# Mutating a nanobody against a DUF3081 family protein

The target, a DUF3081 family protein or one domain of it: MDNKLTIKEFLRVFDCVRSSGKLLDNRYVLDEISAWHDYDGYTCWLGYKDVTVTLMFHGSLKIEFDKSSNYSDFTNQCLAMITANHSVKES

The starting nanobody: QVQLQESGGGLVQAGGSLRLSCAASGTTDGILESGWYRQAPGKEREFVATIVLDVMPHYADSVKGRFTISRDNAKNTVYLQMNSLKPEDTAVYYCAVDEDYGDDWDYWGQGTQVTVSS

Co-folded model of the target and the binder:
């Protein structure tokens, strides 16, 4: 509850992982967070251990995990990634 | 802030194609959603297409299958490929961008005229 990921935060992380991550099997990976989308780009995902977050075509997040500690770790990593990139400007 | 500049409009015969470009400049690293709208004389501005980053395109029913939105994130430019153009596609086309998903548009371009003759 305390660190529910917003769609804006999802998109910031998604963009960061795809811009700075390493491409492995059609997924970009940065700091153990993976980012991918379907063939047509209508659905986007972030993955981390057993955590999968899906951004649906009509603008809602579907959050799935087995261990709540993994979700807590995931959200902390997302916020850290956003904070680190927030102060960096593209040139 | 963000400045948007559309280009690629013009006069084209029905059945033809045009590609519109919308180049963003300024503080563009916050852009999440981009879109195209159009306004014909005497009508309200209407939705054409949106895209989130370079994924998740959405289209108005009237343009599905004929128009394609895309974005080059490195160039901060969003495109609208318009195929199988009809006289009813005649309008001023505006691009818009937003730093929040699904909310009001933060910035608008000045528009580019598309005229489709029969």
């Amino acid at each position: 509850m305390d660190n529910k990921l917003t769609i804006k935060e999802f998109l910031r992380v998604f963009d960061c992982v795809r811009s700075s991550g390493k491409l492995l099997d059609n997924r970009y990976v940065l700091d153990e967070i993976s980012a991918w989308h379907d063939y047509d780009g209508y659905t986007c995902w972030l993955g981390y251990k057993d955590v999968t977050v899906t951004l649906m075509f009509h603008g809602s997040l579907k959050i799935e995990f087995d261990k709540s500690s993994n979700y807590s770790d995931f959200t902390n990593q997302c916020l850290a990634m956003i904070t680190a990139n927030h102060s960096v400007k593209e040139s | 802030q963000v400045q948007l500049q559309e280009s690629g409009g013009g006069l084209v015969q029905a059945g033809g194609s045009l590609r519109l470009s919308c180049a963003a400049s300024g503080t563009t690293d916050g852009i999440l959603e981009s879109g195209w709208y159009r306004q014909a004389p005497g009508k309200e501005r209407e939705f054409v297409a949106t895209i989130v980053l370079d994924v998740m395109p959405h289209y108005a029913d009237s343009v599905k299958g004929r128009f394609t939105i895309s974005r080059d994130n490195a160039k901060n430019t969003v495109y609208l490929q318009m195929n199988s153009l009809k006289p009813e596609d005649t309008a001023v086309y505006y691009c818009a961008v937003d730093e929040d998903y699904g909310d009001d548009w933060d910035y608008w371009g000045q528009g580019t005229q598309v005229t489709v003759s029969s």

The site had two parts. A target helix presented hydrophobic I7, L11 and F14 among charged K8, R12, D15 and R18. Beside it, strands and loops formed a largely nonpolar patch around G41, Y42, C44, L55 and F57. The nanobody's CDR1 and CDR3 met mainly the helix, while CDR2 spanned both parts.

Numbering is sequential along each chain and follows no antibody scheme. All structures and outcomes here were computed, and none was tested experimentally.

## Round 1: L32M, D54L, E99L

With L32M, D54L and E99L, the nanobody ranked far below the start. No reliable complex emerged. Binder L32 had rested against target K8, L11 and R12, and D54 had paired with target R18, whereas E99 only grazed the helix. Leucine cannot form that salt bridge, which may have contributed.

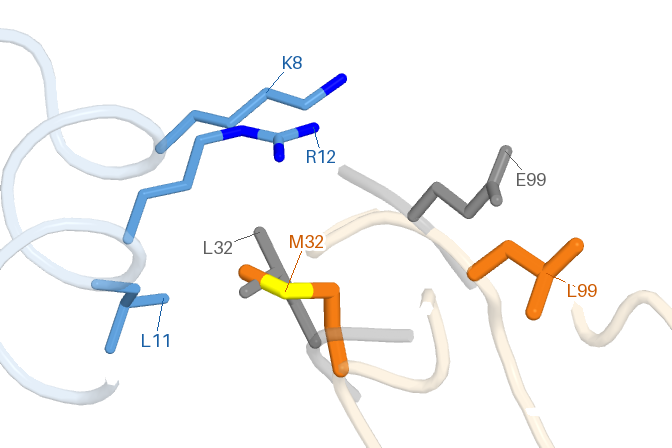
L32M and E99L near target K8, L11 and R12, with old side chains gray, new ones orange and target residues blue. In every panel, a dashed line is a polar contact in that particular model; only those that persist from model to model count as bonds in the text.

## Round 2: L53R, D54Y, H58M

Predicted affinity was much lower than the start's after L53R, D54Y and H58M, and the binding position became uncertain. Arginine put a charge where leucine had covered target L11 and F14, a likely mismatch. Target R18 also lost its acidic partner, and methionine replaced the binder histidine lying against target F57.

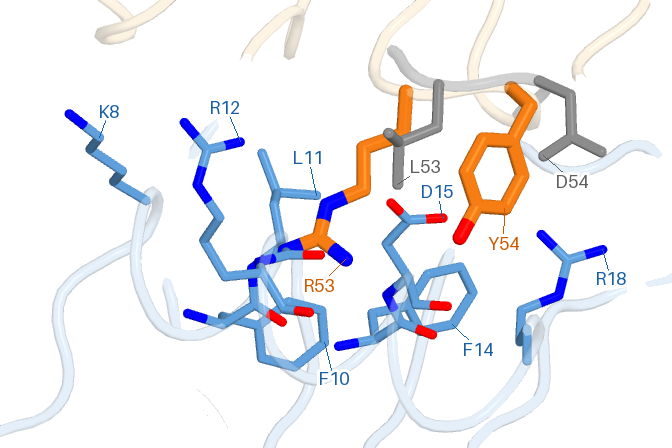
L53R and D54Y, overlaid on the earlier pose, near target L11, F14, D15 and R18.

## Round 3: D29R, I31R, P57D

The D29R, I31R and P57D variant was predicted to bind far more weakly than the start. It could not be placed reliably. Binder D29 and I31 had only brushed target R12, but arginines there might repel it. Aspartate also seemed a poor substitute for proline against target Y42.

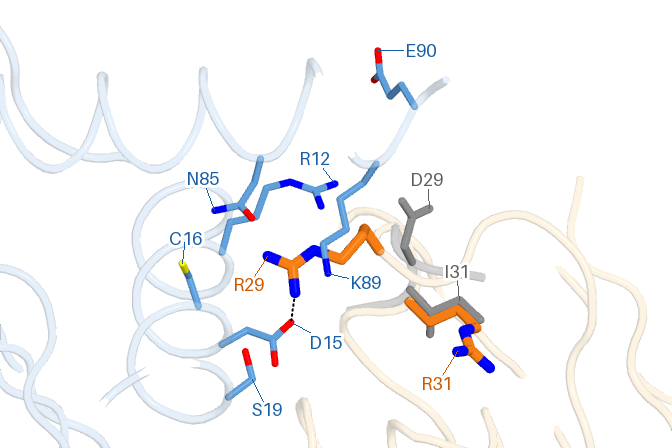
D29R and I31R near target R12, D15 and K89.

## Round 4: L53W, Y101L

Together, L53W and Y101L ranked far lower than the start, with no dependable structure. Tryptophan may have been too large for the space beside target L11, F14 and D15. The other mutation removed a ring that had covered target I7 and L11, so either could have been responsible.

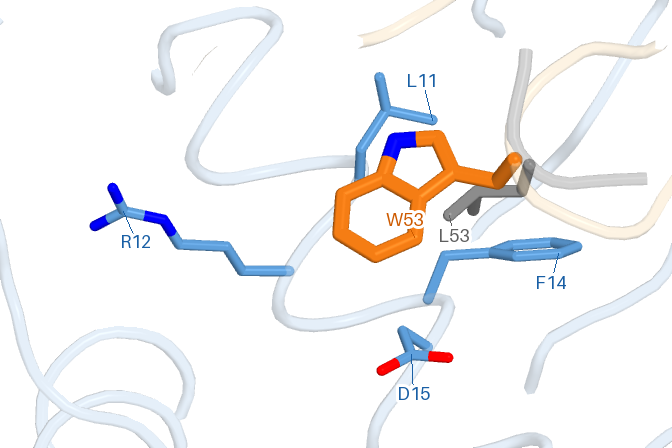
L53W beside target L11, F14 and D15.

## Round 5: L32P, L53Y, D54T, V55T

Combining L32P, L53Y, D54T and V55T lowered predicted affinity sharply from the start and left the docking unresolved. The binder gave up two leucines contacting target L11, its charge opposite R18, and a valine against target F14, H37, G41 and C44. Proline may also have distorted CDR1.

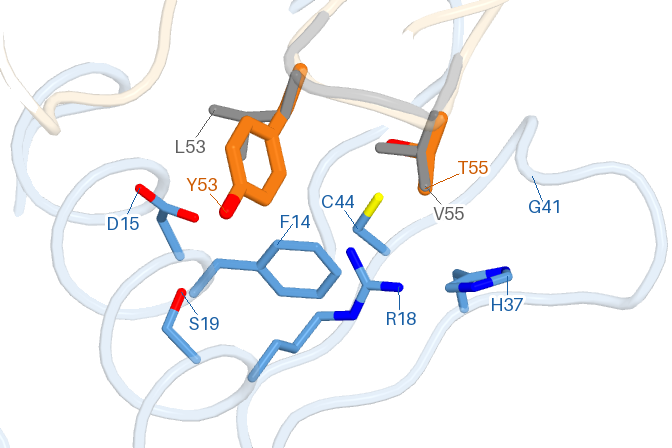
V55T and L53Y, overlaid on the earlier pose, near target F14, D15 and H37.

## Round 6: G30R, P57Y, H58K, E99Y

The variant with G30R, P57Y, H58K and E99Y was predicted to bind more tightly and became the best design so far. Binder R30 kept glycine's backbone hydrogen bond to target R12 and added a salt bridge to D15. Binder Y99 gained a backbone hydrogen bond to R12.

In CDR2, the main-chain hydrogen bond with target G41 passed from binder M56 to Y57, which, unlike proline, has an amide hydrogen to offer. K58 still lay against target F57. Any of these mutations could have supplied the gain.

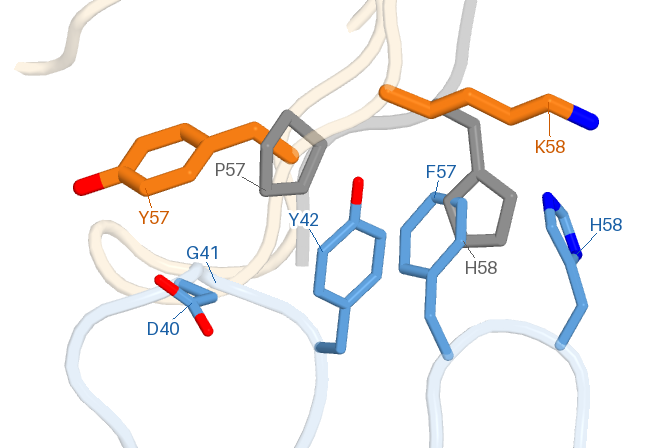
P57Y and H58K near target G41, Y42 and F57.

## Round 7: T28I, V52M, M56E

Adding T28I, V52M and M56E gave a design that ranked far below round 6 and had no convincing placement. Binder M56 had nestled among target Y42, C44, L55 and F57, where burying a carboxylate would probably be costly. Binder V52 had touched target L11 and F57, while T28 was peripheral.

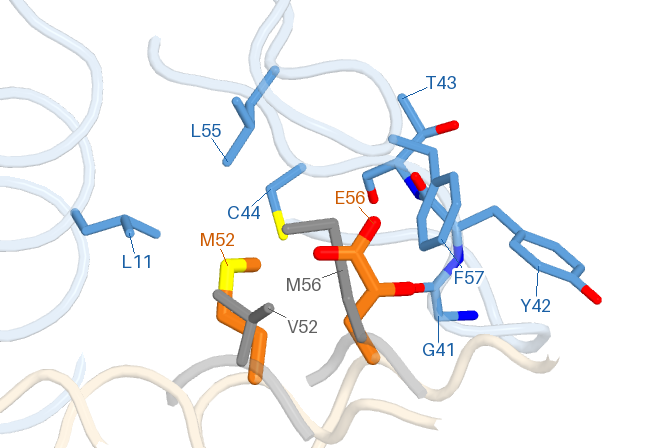
M56E and V52M among target L11, Y42, C44, L55 and F57.

## Round 8: R30Y, D54L, Y101F

R30Y, D54L and Y101F were predicted to weaken binding greatly, and the complex was poorly defined. The binder lost the charges that had paired with target D15 and R18, a plausible cause. It also lost the hydroxyl of the tyrosine lying over target I7 and L11.

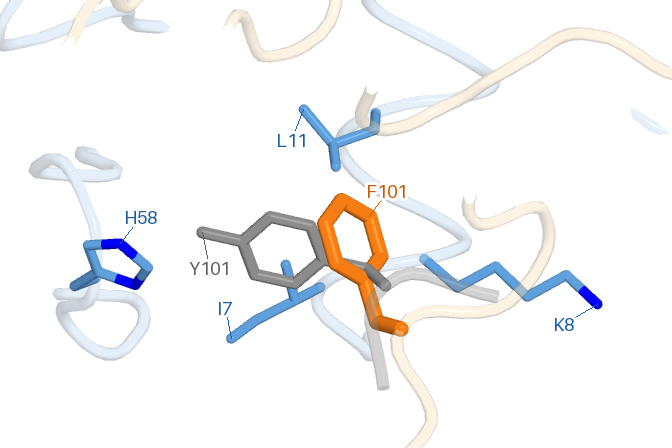
Y101F, overlaid on the earlier pose, near target I7, K8, L11 and H58.

## Round 9: D100N, G102D, D103G

Predicted affinity was higher with D100N, G102D and D103G, and all three were carried forward. Binder N100 replaced a salt bridge to target K8 with a hydrogen bond, while positions 102 and 103 made no lasting contact before or after. Elsewhere, binder E33 and Y101 came against target H58, and binder T50 against F57. CDR3 may have settled differently, though the mutated residues' own contacts did not explain the gain.

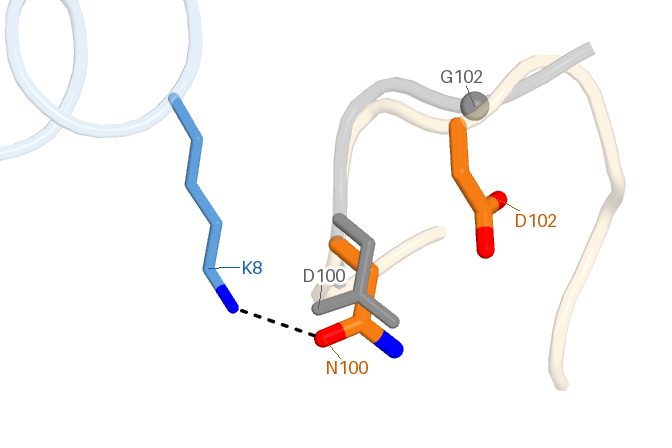
D100N and G102D with target K8.

## Round 10: V52I, M56W, K58R, Y101H

The set V52I, M56W, K58R and Y101H ranked far lower than round 9, without a trustworthy binding geometry. All three original CDR2 residues had touched target F57, so enlarging them together may have crowded it. Histidine also offered target I7 and L11 a smaller, more polar ring.

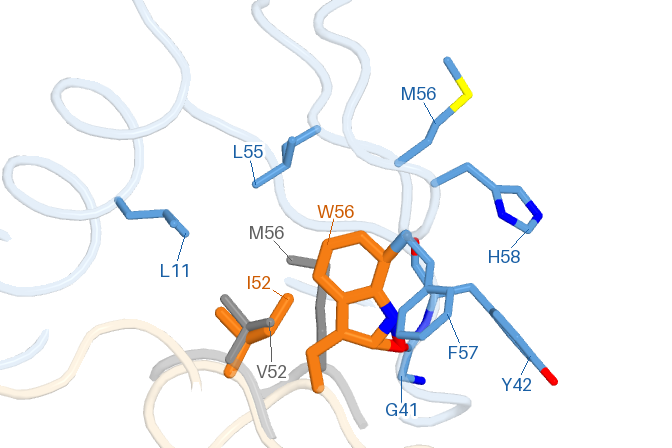
M56W and V52I near target L11, Y42, L55 and F57.

## Round 11: V52D, N100D

With V52D and N100D, the nanobody was predicted to bind much more weakly and found no clear position. D100 had been compatible with earlier complexes, pairing with target K8. Suspicion therefore fell on V52D, which put a charge where valine had met hydrophobic target L11 and F57.

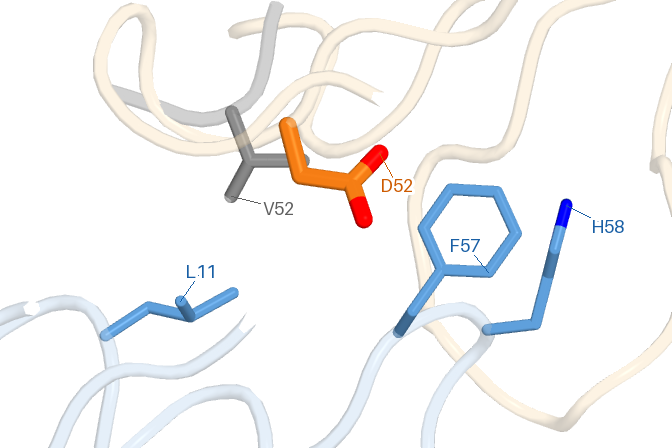
V52D near target L11, F57 and H58.

## Round 12: R30S, L53F, Y101F

R30S, L53F and Y101F ranked far below the best design so far, with the interface unresolved. Serine could not replace arginine's salt bridge to target D15, and a ring at binder position 53 may again have crowded the helix. The effect of Y101F, over target I7 and L11, could not be separated.

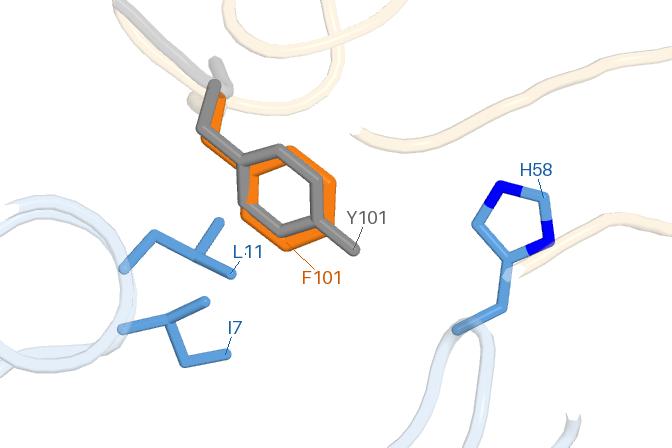
Y101F beside target I7, L11 and H58.

## Round 13: Y57K, N100D, D102T, D104E

Predicted affinity fell steeply with Y57K, N100D, D102T and D104E. Binder K57 lost tyrosine's packing against target D40 and G41 and its main-chain hydrogen bond, and neighbouring CDR2 contacts loosened. Binder D100 formed salt bridges with target K8 and R12, evidently too little to compensate. Positions 102 and 104 stayed clear of the target.

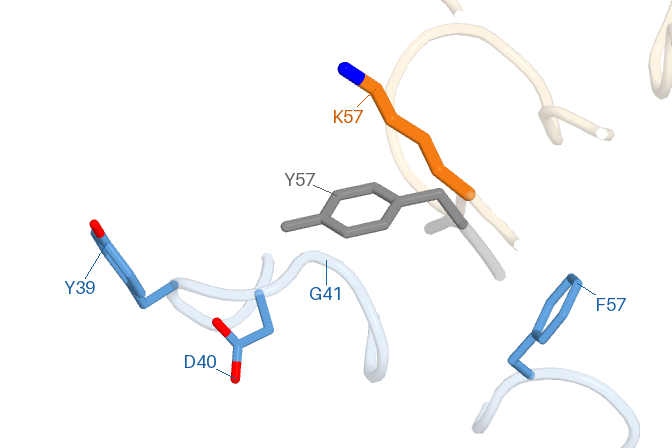
Y57K near target Y39, D40 and G41.

## Round 14: Y57P, Y99E, N100D, D102G

Y57P, Y99E, N100D and D102G, all returns to starting residues, ranked lower than round 9. Proline touched target Y42 but lost the bond to G41. Binder E99 kept the backbone bond to target R12, so that bond did not require tyrosine, and D100 merely leaned on K8. Binder R30 left target D15 and approached R12, a probably unfavorable meeting of like charges.

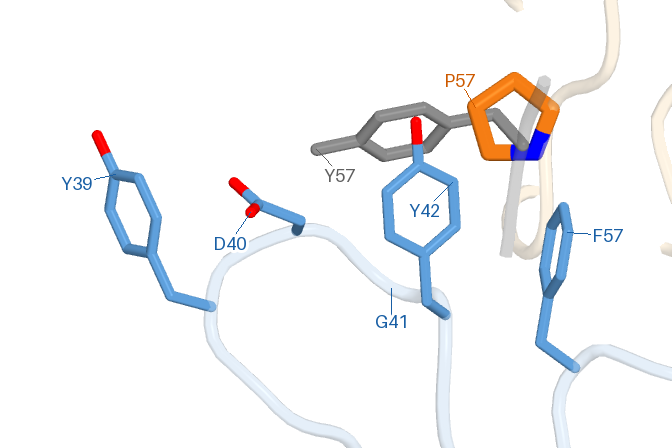
Y57P near target D40, G41 and Y42.

## Round 15: E33G, L53V, Y57R, Y101W

The E33G, L53V, Y57R and Y101W variant was predicted to bind more weakly. Binder V53 preserved leucine's contacts, and W101 still covered target I7 and L11. The likelier costs were glycine's loss of the glutamate hydrogen bond to target H58 and arginine's failure to hold target D40 and G41.

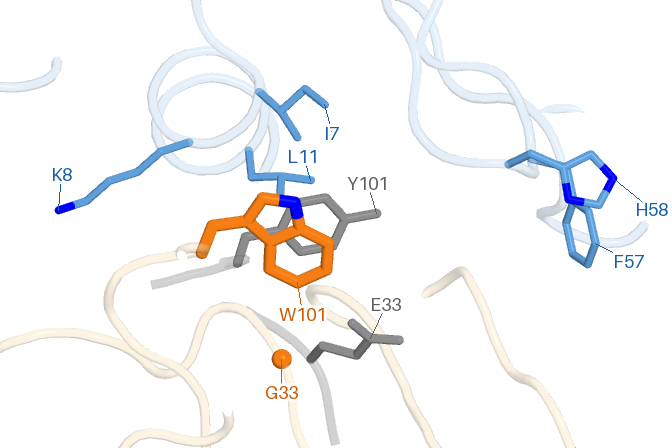
Y101W and E33G near target I7, K8, L11 and H58.

## Round 16: T28I, K58G

T28I with K58G ranked higher than round 9 and became the best design so far. Isoleucine lost threonine's contact with target E90, and glycine only skimmed target F57, where lysine had packed. These contacts did not explain the improvement. Glycine may have eased the CDR2 backbone, but neither mutation was tested alone.

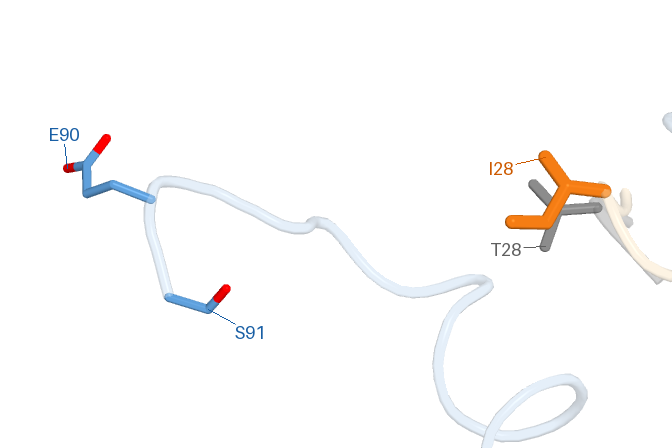
T28I with target E90 and S91.

## Round 17: R30Y, L32D, T50R, Y99K

After R30Y, L32D, T50R and Y99K, predicted affinity was much lower than in round 16. Binder Y30 reached target R12 and N85 but lost the D15 salt bridge, and neither it nor K99 kept a backbone bond to R12. Binder D32 paired with R12, though its charge against target L11 was probably costly. Binder R50 still touched target F57, while E33 lost hold of target H58.

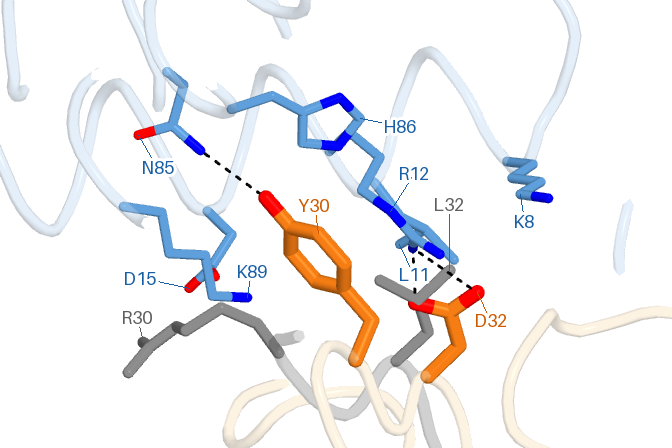
R30Y and L32D near target L11, R12, D15 and N85.

## The final design and what the target wants

The best design overall came from round 16 and ranked far above the start. It carried T28I, G30R, P57Y, H58G, E99Y, D100N, G102D and D103G.

Its sequence: QVQLQESGGGLVQAGGSLRLSCAASGTIDRILESGWYRQAPGKEREFVATIVLDVMYGYADSVKGRFTISRDNAKNTVYLQMNSLKPEDTAVYYCAVDYNYDGDWDYWGQGTQVTVSS

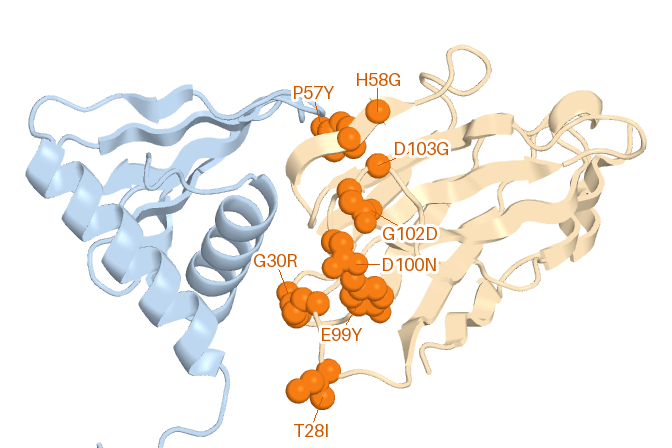
The final complex, with the target pale blue, the binder pale orange and side chains that differ from the start as orange spheres.

The predictions favored a hydrophobic centre of modestly sized side chains: binder L32, V52 and L53 around target L11, V55 against F14, and M56 in the patch formed by target Y42, C44, L55 and F57. Aromatic rings flanked it, with binder Y101 over target I7 and L11, and Y57 against D40 and G41, its backbone bonded to G41.

Around that centre they favored complementary polar groups: binder R30 for target D15, D54 for target R18, E33 for target H58 and neutral N100 for target K8.

Designs ranked lower when they put charge at binder positions 32, 52, 53 or 56, enlarged 52, 53 or 56, replaced Y57 or Y101, or gave up the salt bridge to D15 or R18. Because every round combined mutations, these preferences remain inferences, best supported where the same pattern recurred.